# Fitting a nanobody to a mixed apolar and charged surface of RuvC

A protein surface that mixes aromatic and aliphatic side chains with charged ones poses a double problem: a binder must cover the apolar patches without stripping water from charges that it leaves unpaired. The site considered here is such a surface, a largely helical face of the Holliday junction nuclease RuvC from an unclassified Caudoviricetes phage, and the binder is a nanobody. All structures and binding effects come from computation rather than experiment.

Target sequence: MNRGLYRSLGLDPGSRNLGYGVLDIDLVQAMKDKFQTEVKHMESVLVDQIVRKYETRWFGRTERQRRLKSCGLFAQGLVEHFDPDCVVIEDAYLNRRQPTSYRSLSEGIIYLVEAIREVDETIPIYIIEAMRAKKAVGAKPKRGDDQKKIVKEAILNNKEIILPEDFLRKSEHAMDAVALSHFGCVEWWEENGCFYSTQ

Starting nanobody: QVQLQESGGGLVQAGGSLRLSCAASGSLSGFSIVGWYRQAPGKEREQVAGIFKYGSIVYADSVKGRFTISRDNDTVYLQMNSLKPEDTAVYYCAAQDFDIFDFDDDDSYWGQGTQVTVSS

The two are predicted to dock like this:
Amino acid sequence: MNRGLYRSLGLDPGSRNLGYGVLDIDLVQAMKDKFQTEVKHMESVLVDQIVRKYETRWFGRTERQRRLKSCGLFAQGLVEHFDPDCVVIEDAYLNRRQPTSYRSLSEGIIYLVEAIREVDETIPIYIIEAMRAKKAVGAKPKRGDDQKKIVKEAILNNKEIILPEDFLRKSEHAMDAVALSHFGCVEWWEENGCFYSTQ
Amino acid sequence: QVQLQESGGGLVQAGGSLRLSCAASGSLSGFSIVGWYRQAPGKEREQVAGIFKYGSIVYADSVKGRFTISRDNDTVYLQMNSLKPEDTAVYYCAAQDFDIFDFDDDDSYWGQGTQVTVSS
Repeated sequence: MNRGLYRSLGLDPGSRNLGYGVLDIDLVQAMKDKFQTEVKHMESVLVDQIVRKYETRWFGRTERQRRLKSCGLFAQGLVEHFDPDCVVIEDAYLNRRQPTSYRSLSEGIIYLVEAIREVDETIPIYIIEAMRAKKAVGAKPKRGDDQKKIVKEAILNNKEIILPEDFLRKSEHAMDAVALSHFGCVEWWEENGCFYSTQ
Repeated sequence: QVQLQESGGGLVQAGGSLRLSCAASGSLSGFSIVGWYRQAPGKEREQVAGIFKYGSIVYADSVKGRFTISRDNDTVYLQMNSLKPEDTAVYYCAAQDFDIFDFDDDDSYWGQGTQVTVSS
């Protein structure tokens, strides 16, 4: 059912933190030929807290498998609660400075996708590089730059994004998830914006 | 709110089988997880098996391969085979609803428990 909005859920899965962001396109504003997204929710959660809540000792034998499964169950809860039109997840391929970290994140993405598919088998899921999310919010990252400062500044300066009053109190992980969520909105607008533009 | 009532406990010799049932007074379909816990005298309550809302099933390592959890609408079962004296405990049915925004607060509903005693 069309709610008068398009909703994107961005997920930034890390080994210690899971960031998530929920952004909406207001379809009434889209009819006024104005692309705009609004941050409805942005948070970062400690994976240890997710594990304590969702899992004890009964998933797999390793701490890592328990953590991945618990994060999947949490993502199911997010999709069920927010009812997004798409999900965007960061691709771990670019984090090759620590090969062990790369392997862990790749398996984590598989667990998230499988868990989300249990809730909605047909929901579009985008798995993207961090660079694409940064560019979607208007960041121009260069090698050696402070990547978290660049994302924060890009979001703050982006006139297309309506931010919550407490944005500056949120974690950098939540800000990365906003960038991912905004990418989902940009992709949708690129495919569908022509139906809302006036000539 | 739901009320849970266990049945099917009793005394059984090692190697035997029992089937526990948990009848719910209302719908179980909305709970994040439904399942079974047990508590032996002088020990902490431990999870035995659970069914998550979308069908994933989990078992404690100590019972995997011997116990099978299943669900039929608003009744949850635990088939216990190859029972050992270590399985002696009070078994509790539980239904839990997780709040994704409050990690310190869950709604949990518990049955009164049914005794399982496994003799050698």

Numbering is sequential along each chain and follows no antibody scheme. Substitutions are always in the nanobody, and each mutant is compared with its parent, the best design up to that point.

## The CDR3 aromatics and the CDR2 flank

There is reason to expect that F98Y weakens binding. In the parent, F98 of CDR3 rests against target K53 and Y54. The added hydroxyl may be costly to bury there, but the mutant cannot be placed reliably on the target, so this remains conjecture.

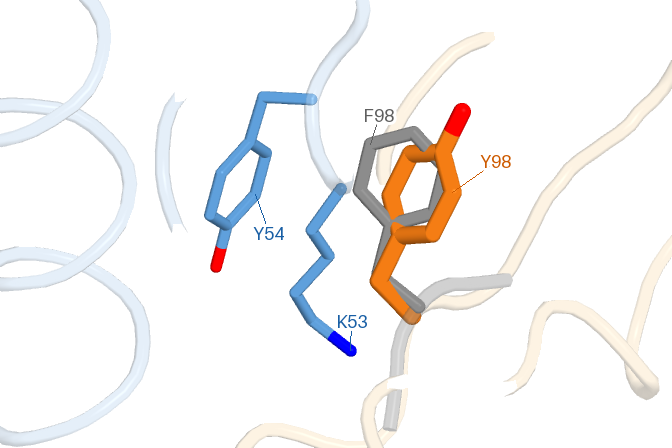
F98Y beside target K53 and Y54, with the old side chain in gray, the new one in orange and target residues in blue. Only one of the repeated predictions is pictured each time, with dashes for its possible hydrogen bonds; the text counts only contacts that most of the models share.

The computed verdict on V58K+F98S+D99E is greatly reduced binding. The parent's V58 lies against target W58, its F98 covers target K53 and Y54, and its D99 forms a backbone hydrogen bond with that lysine. The mutant has no dependable binding geometry. Loss of the aromatic ring is a plausible cost, though it cannot be separated from the other changes.

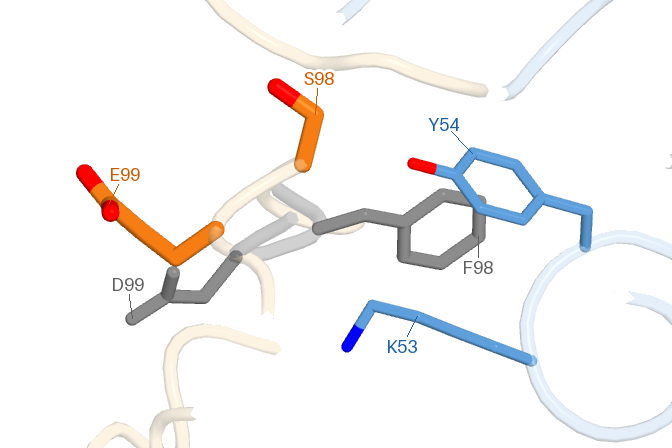
F98S and D99E near target K53 and Y54, with the mutant superimposed on the parent's pose.

The predicted effect of G50I+S56D+Y59V is detrimental. Of these CDR2 residues, G50 and Y59 make no lasting contact with the target, and S56 only grazes target E118. An aspartate could repel that glutamate, and isoleucine could crowd the space left by glycine, but the mutant's placement is too uncertain to tell.

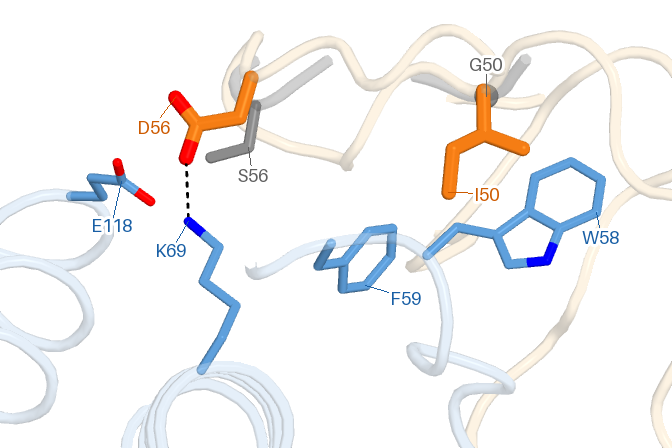
S56D and G50I with target W58, F59, K69 and E118.

V58T+F103N is best read as a downgrade to modelled binding. The parent's F103 sits among target V45, Q49, I50, K53 and F74, while V58 meets target W58. Both replacements bring polar groups to largely apolar contacts, which may be why no well-defined complex emerges.

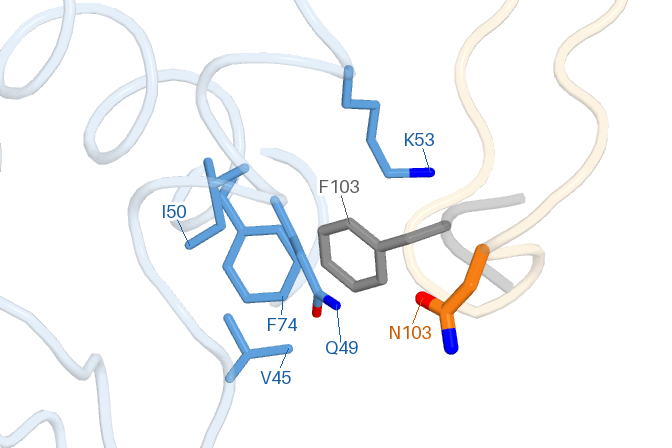
F103N amid target V45, Q49, I50, K53 and F74.

S56Y+F101W is expected to make binding much weaker. In the parent, F101 fits against target H41, H81 and F82, and S56 lies at the fringe near target E118. Both side chains grow, so crowding is possible, although the mutant yields no trustworthy pose in which to check it.

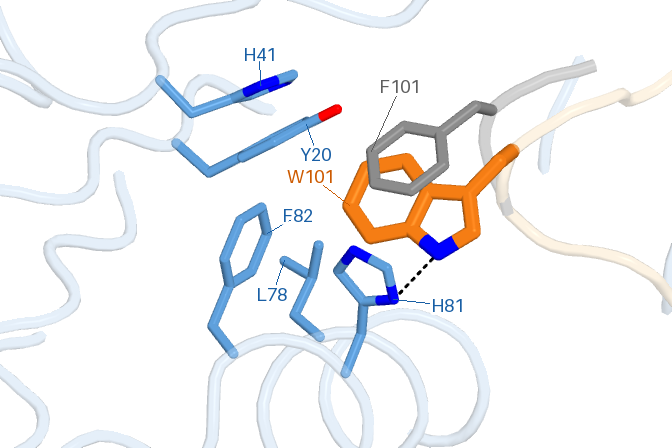
F101W with target Y20, H41, L78, H81 and F82.

For V58D, the predicted verdict is improved binding. The valine's contact with target W58 gives way to a salt bridge with R61 in the same target loop, while nanobody D99 loses its backbone hydrogen bond to target K53. The gain belongs to this lone substitution and probably reflects the new charge pair. The mutant becomes the parent.

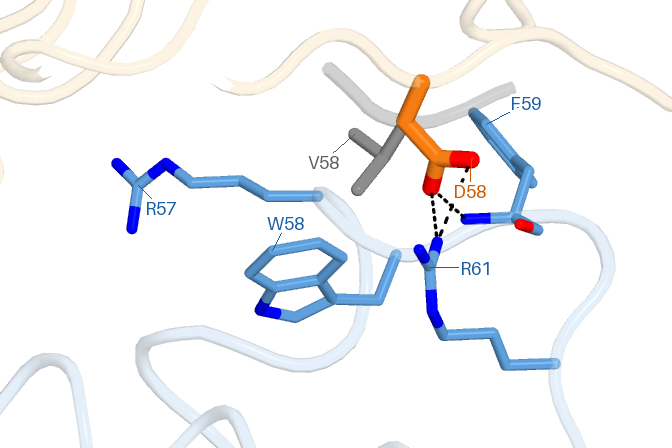
V58D beside target R57, W58, F59 and R61.

## Contacts along the target helices

The modelled effect of Y54H+F98W on binding is unfavorable. In CDR2, histidine keeps the tyrosine's hydrogen bond to target E80 and its contacts with target Q76 and V119, but no longer packs against E80 or E118. In CDR3, W98 retains target K53 and Y54 but loses F74, and nanobody D105 gives up its backbone hydrogen bond to target K53. Thinner packing in either loop could be responsible, and the parent is kept.

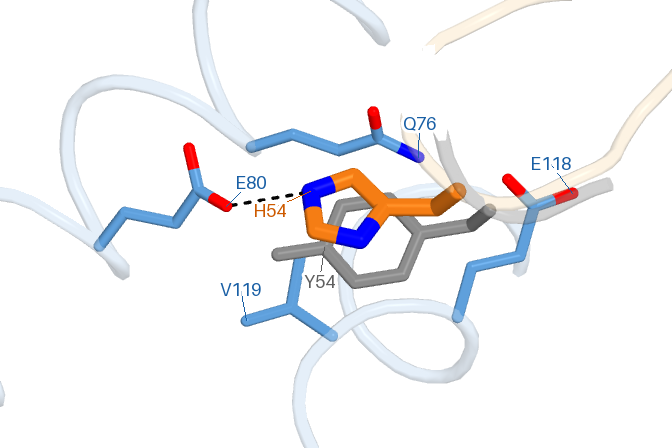
Nanobody Y54H with target Q76, E80, E118 and V119.

F98W+D105G can be regarded as an upgrade to predicted binding. Tryptophan again holds target K53 and Y54 and loses F74, but now also reaches target R57 and L73. G105 only brushes target K53, where the aspartate made a backbone hydrogen bond, and framework Q47 gains contact with target T56. A flexible glycine may help the larger ring settle, though neither substitution is tested alone. Both are carried forward.

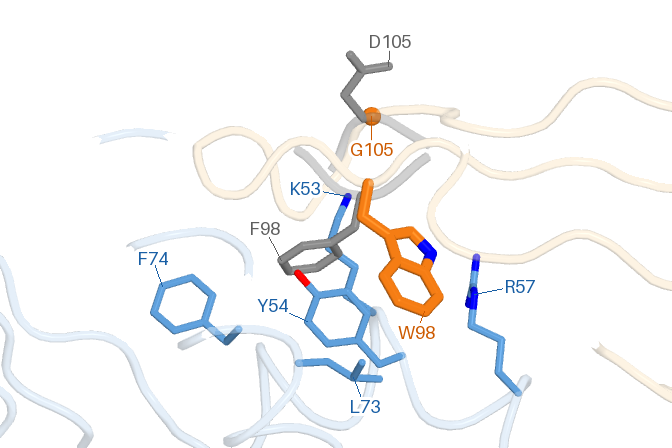
F98W and D105G with target K53, Y54, R57, L73 and F74.

There are grounds to expect much weaker binding from S56A+G105Y. A56 just reaches target E118, where serine had no stable contact. Y105 makes a backbone hydrogen bond to target K53, which the glycine only brushed, but nanobody D102 loses its own. This small exchange does not explain so large a decline. The loop may need a backbone shape that favors a smaller residue than tyrosine.

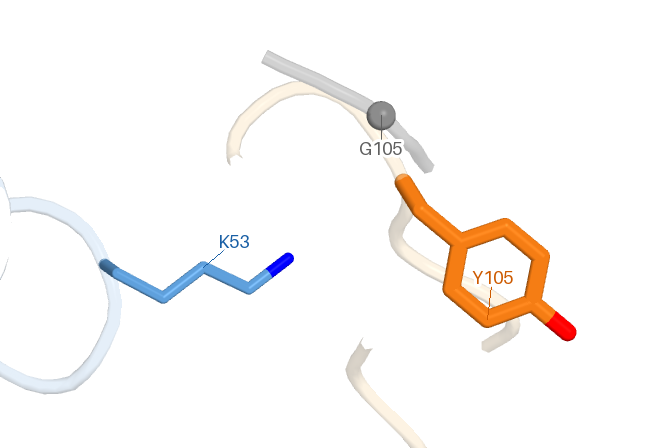
G105Y next to target K53.

The verdict on I100L+F101L is a reduction in computed binding. L100 keeps target F74 and G77 but trades L78 and H81 for target Y54, and L101 keeps target H81 while losing F82. Nanobody D106 gains a salt bridge to target K53, but the D102 backbone bond to that lysine and the Q47 contact with target T56 disappear. Both leucines are apolar, so the loss suggests that shape matters here as well as hydrophobicity.

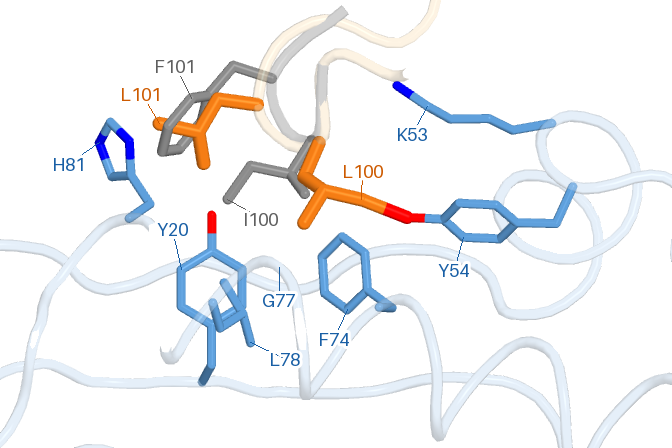
I100L and F101L with target residues including Y54, F74, G77, L78 and H81.

The effect of I33Y+I100V+F103L on binding is predicted to be favorable. Y33 in CDR1 lies against target R57, as the isoleucine did. V100 gives up target H81 but holds F74, G77 and L78, and L103 exchanges target V45 for Y54 while keeping Q49, I50, K53 and F74.

New hydrogen bonds join nanobody S56 to target E118, D58 to the backbone of target F59, and D104 to target Q49. The Q47 contact with target T56 and the D102 backbone bond to target K53 are lost. Slightly smaller apolar residues may let the loops seat better, but the credit belongs to the set, which passes into the parent.

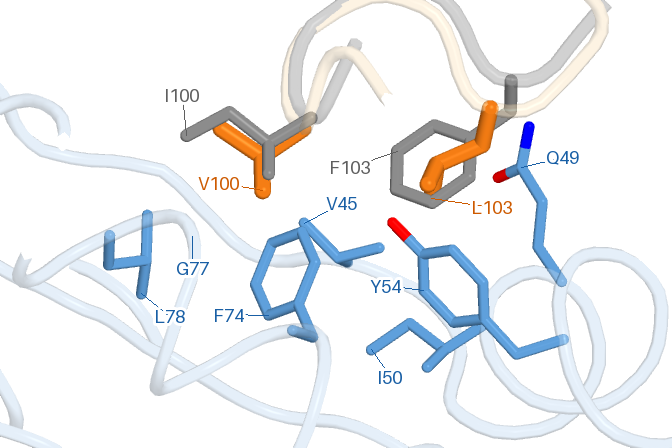
F103L and I100V with target V45, Q49, I50, Y54, F74, G77 and L78.

## Around target R57

I57T+Q96E amounts to an upgrade in modelled binding. Nanobody Q96 is hydrogen-bonded to target R57, and glutamate, of nearly the same shape, turns this into a salt bridge. T57 loses the isoleucine's marginal contact with target R61, and the bond from S56 to target E118 lapses. The charge pair is the likelier source of the gain, although it is not isolated. Both substitutions are retained.

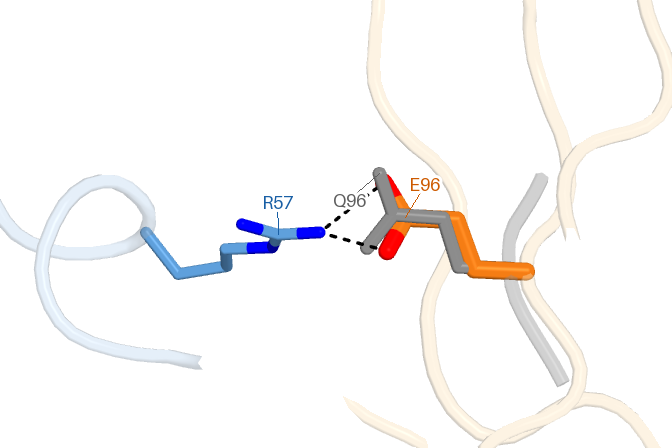
Q96E beside target R57.

## The CDR3 tip and the CDR2 edge

L103V is expected to weaken binding. Leucine touches target Q49, I50, K53, Y54 and F74, whereas valine reaches only K53. Hydrogen bonds from D104 to target Q49 and G105 to target K53 are lost, as is the contact of framework A60 with target F59. Bonds return from S56 to target E118 and D99 to target K53, and F101 meets target Y20, but these do not compensate. Valine appears too short for this patch.

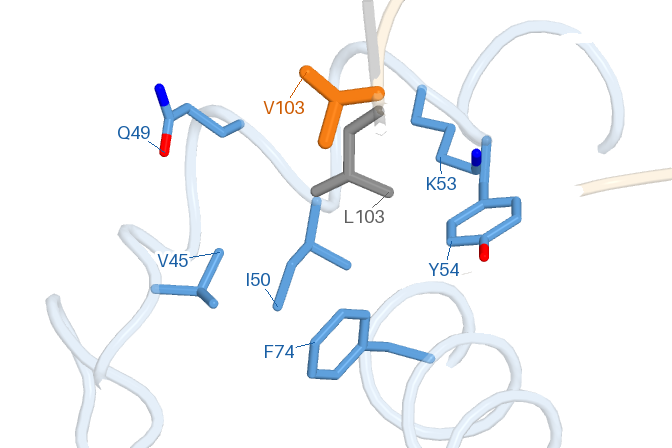
L103V amid target V45, Q49, I50, K53, Y54 and F74.

The computed verdict on Y54L+L103Y is sharply reduced binding. Nanobody L54 keeps target E118 and V119 but loses Q76 and E80, including the hydrogen bond. Y103 retains only target K53 from the leucine's contacts. The D104 and G105 hydrogen bonds again disappear as that of D99 returns. The tyrosine's hydroxyl may suit position 103 poorly, since phenylalanine does fit there, but the CDR2 losses could matter as much.

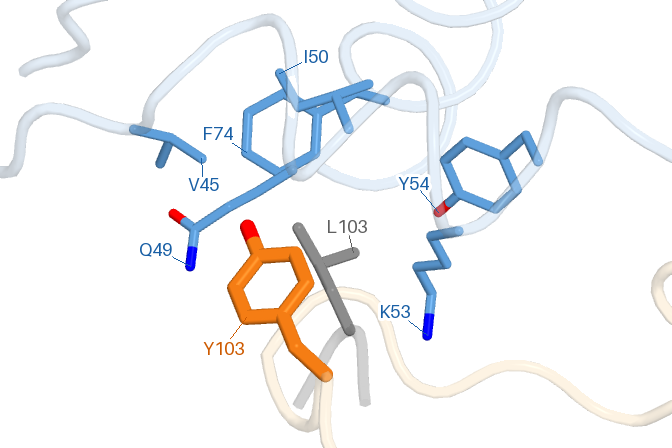
L103Y with target V45, Q49, I50, K53, Y54 and F74.

Y59R+V100M+F101L has a detrimental effect on predicted binding. Nanobody R59, like the tyrosine, only skims target F59. M100 keeps target F74 and G77 but exchanges L78 for Y54, and L101 keeps target H81 and F82 but loses H41. Nanobody L103 gains a backbone hydrogen bond to target K53 and loses target Y54. As with I100L+F101L, the cause may be the loss of a β-branched residue at 100, of the ring at 101, or both. The parent stands.

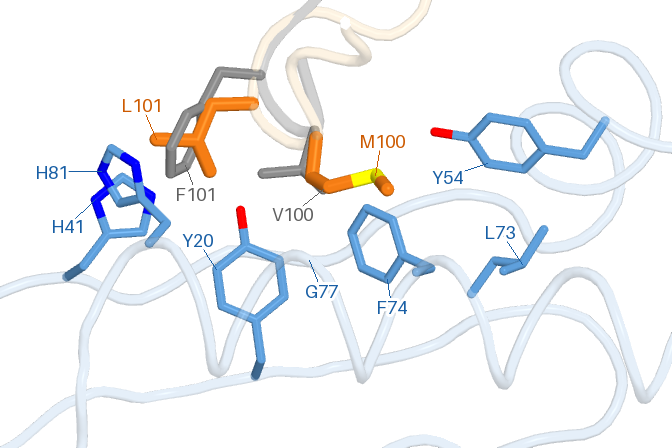
V100M and F101L with target Y20, H41, Y54, L73, F74, G77 and H81.

## The assembled interface

The best design overall is I33Y+I57T+V58D+Q96E+F98W+I100V+F103L+D105G. It is predicted to bind far better than the starting nanobody, and its interface is modelled with confidence.

Final nanobody: QVQLQESGGGLVQAGGSLRLSCAASGSLSGFSYVGWYRQAPGKEREQVAGIFKYGSTDYADSVKGRFTISRDNDTVYLQMNSLKPEDTAVYYCAAEDWDVFDLDGDDSYWGQGTQVTVSS

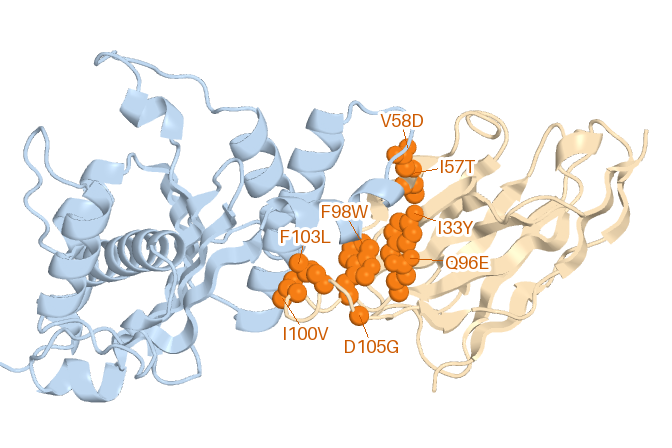
The final complex, with the target in pale blue, the nanobody in pale orange and side chains that differ from the start as orange spheres.

The predictions favor a closely fitted apolar center in CDR3. It comprises a large aromatic at 98 against target K53, Y54 and L73, a β-branched residue at 100 against F74, G77 and L78, phenylalanine at 101 against H41, H81 and F82, and leucine at 103 reaching I50 and F74. In the other loops, nanobody Y33 covers target R57, F52 covers target R57, W58 and L73, and nanobody Y54 both packs against and hydrogen-bonds to target E80.

Around that center, the predictions favor complementary charges. Nanobody D58, E96 and D107 pair with target R61, R57 and K53, respectively, and nanobody K53 pairs with target E80. Of these, only D58 is shown to help by a single substitution.

The clearest things to avoid are tyrosine at nanobody position 98 and valine at 103. With less certainty, because they appear only in combination, the predictions also disfavor serine at 98, polar groups at 103, leucine or methionine at 100, tyrosine at 105, and the tested replacements of nanobody Y54 and F101.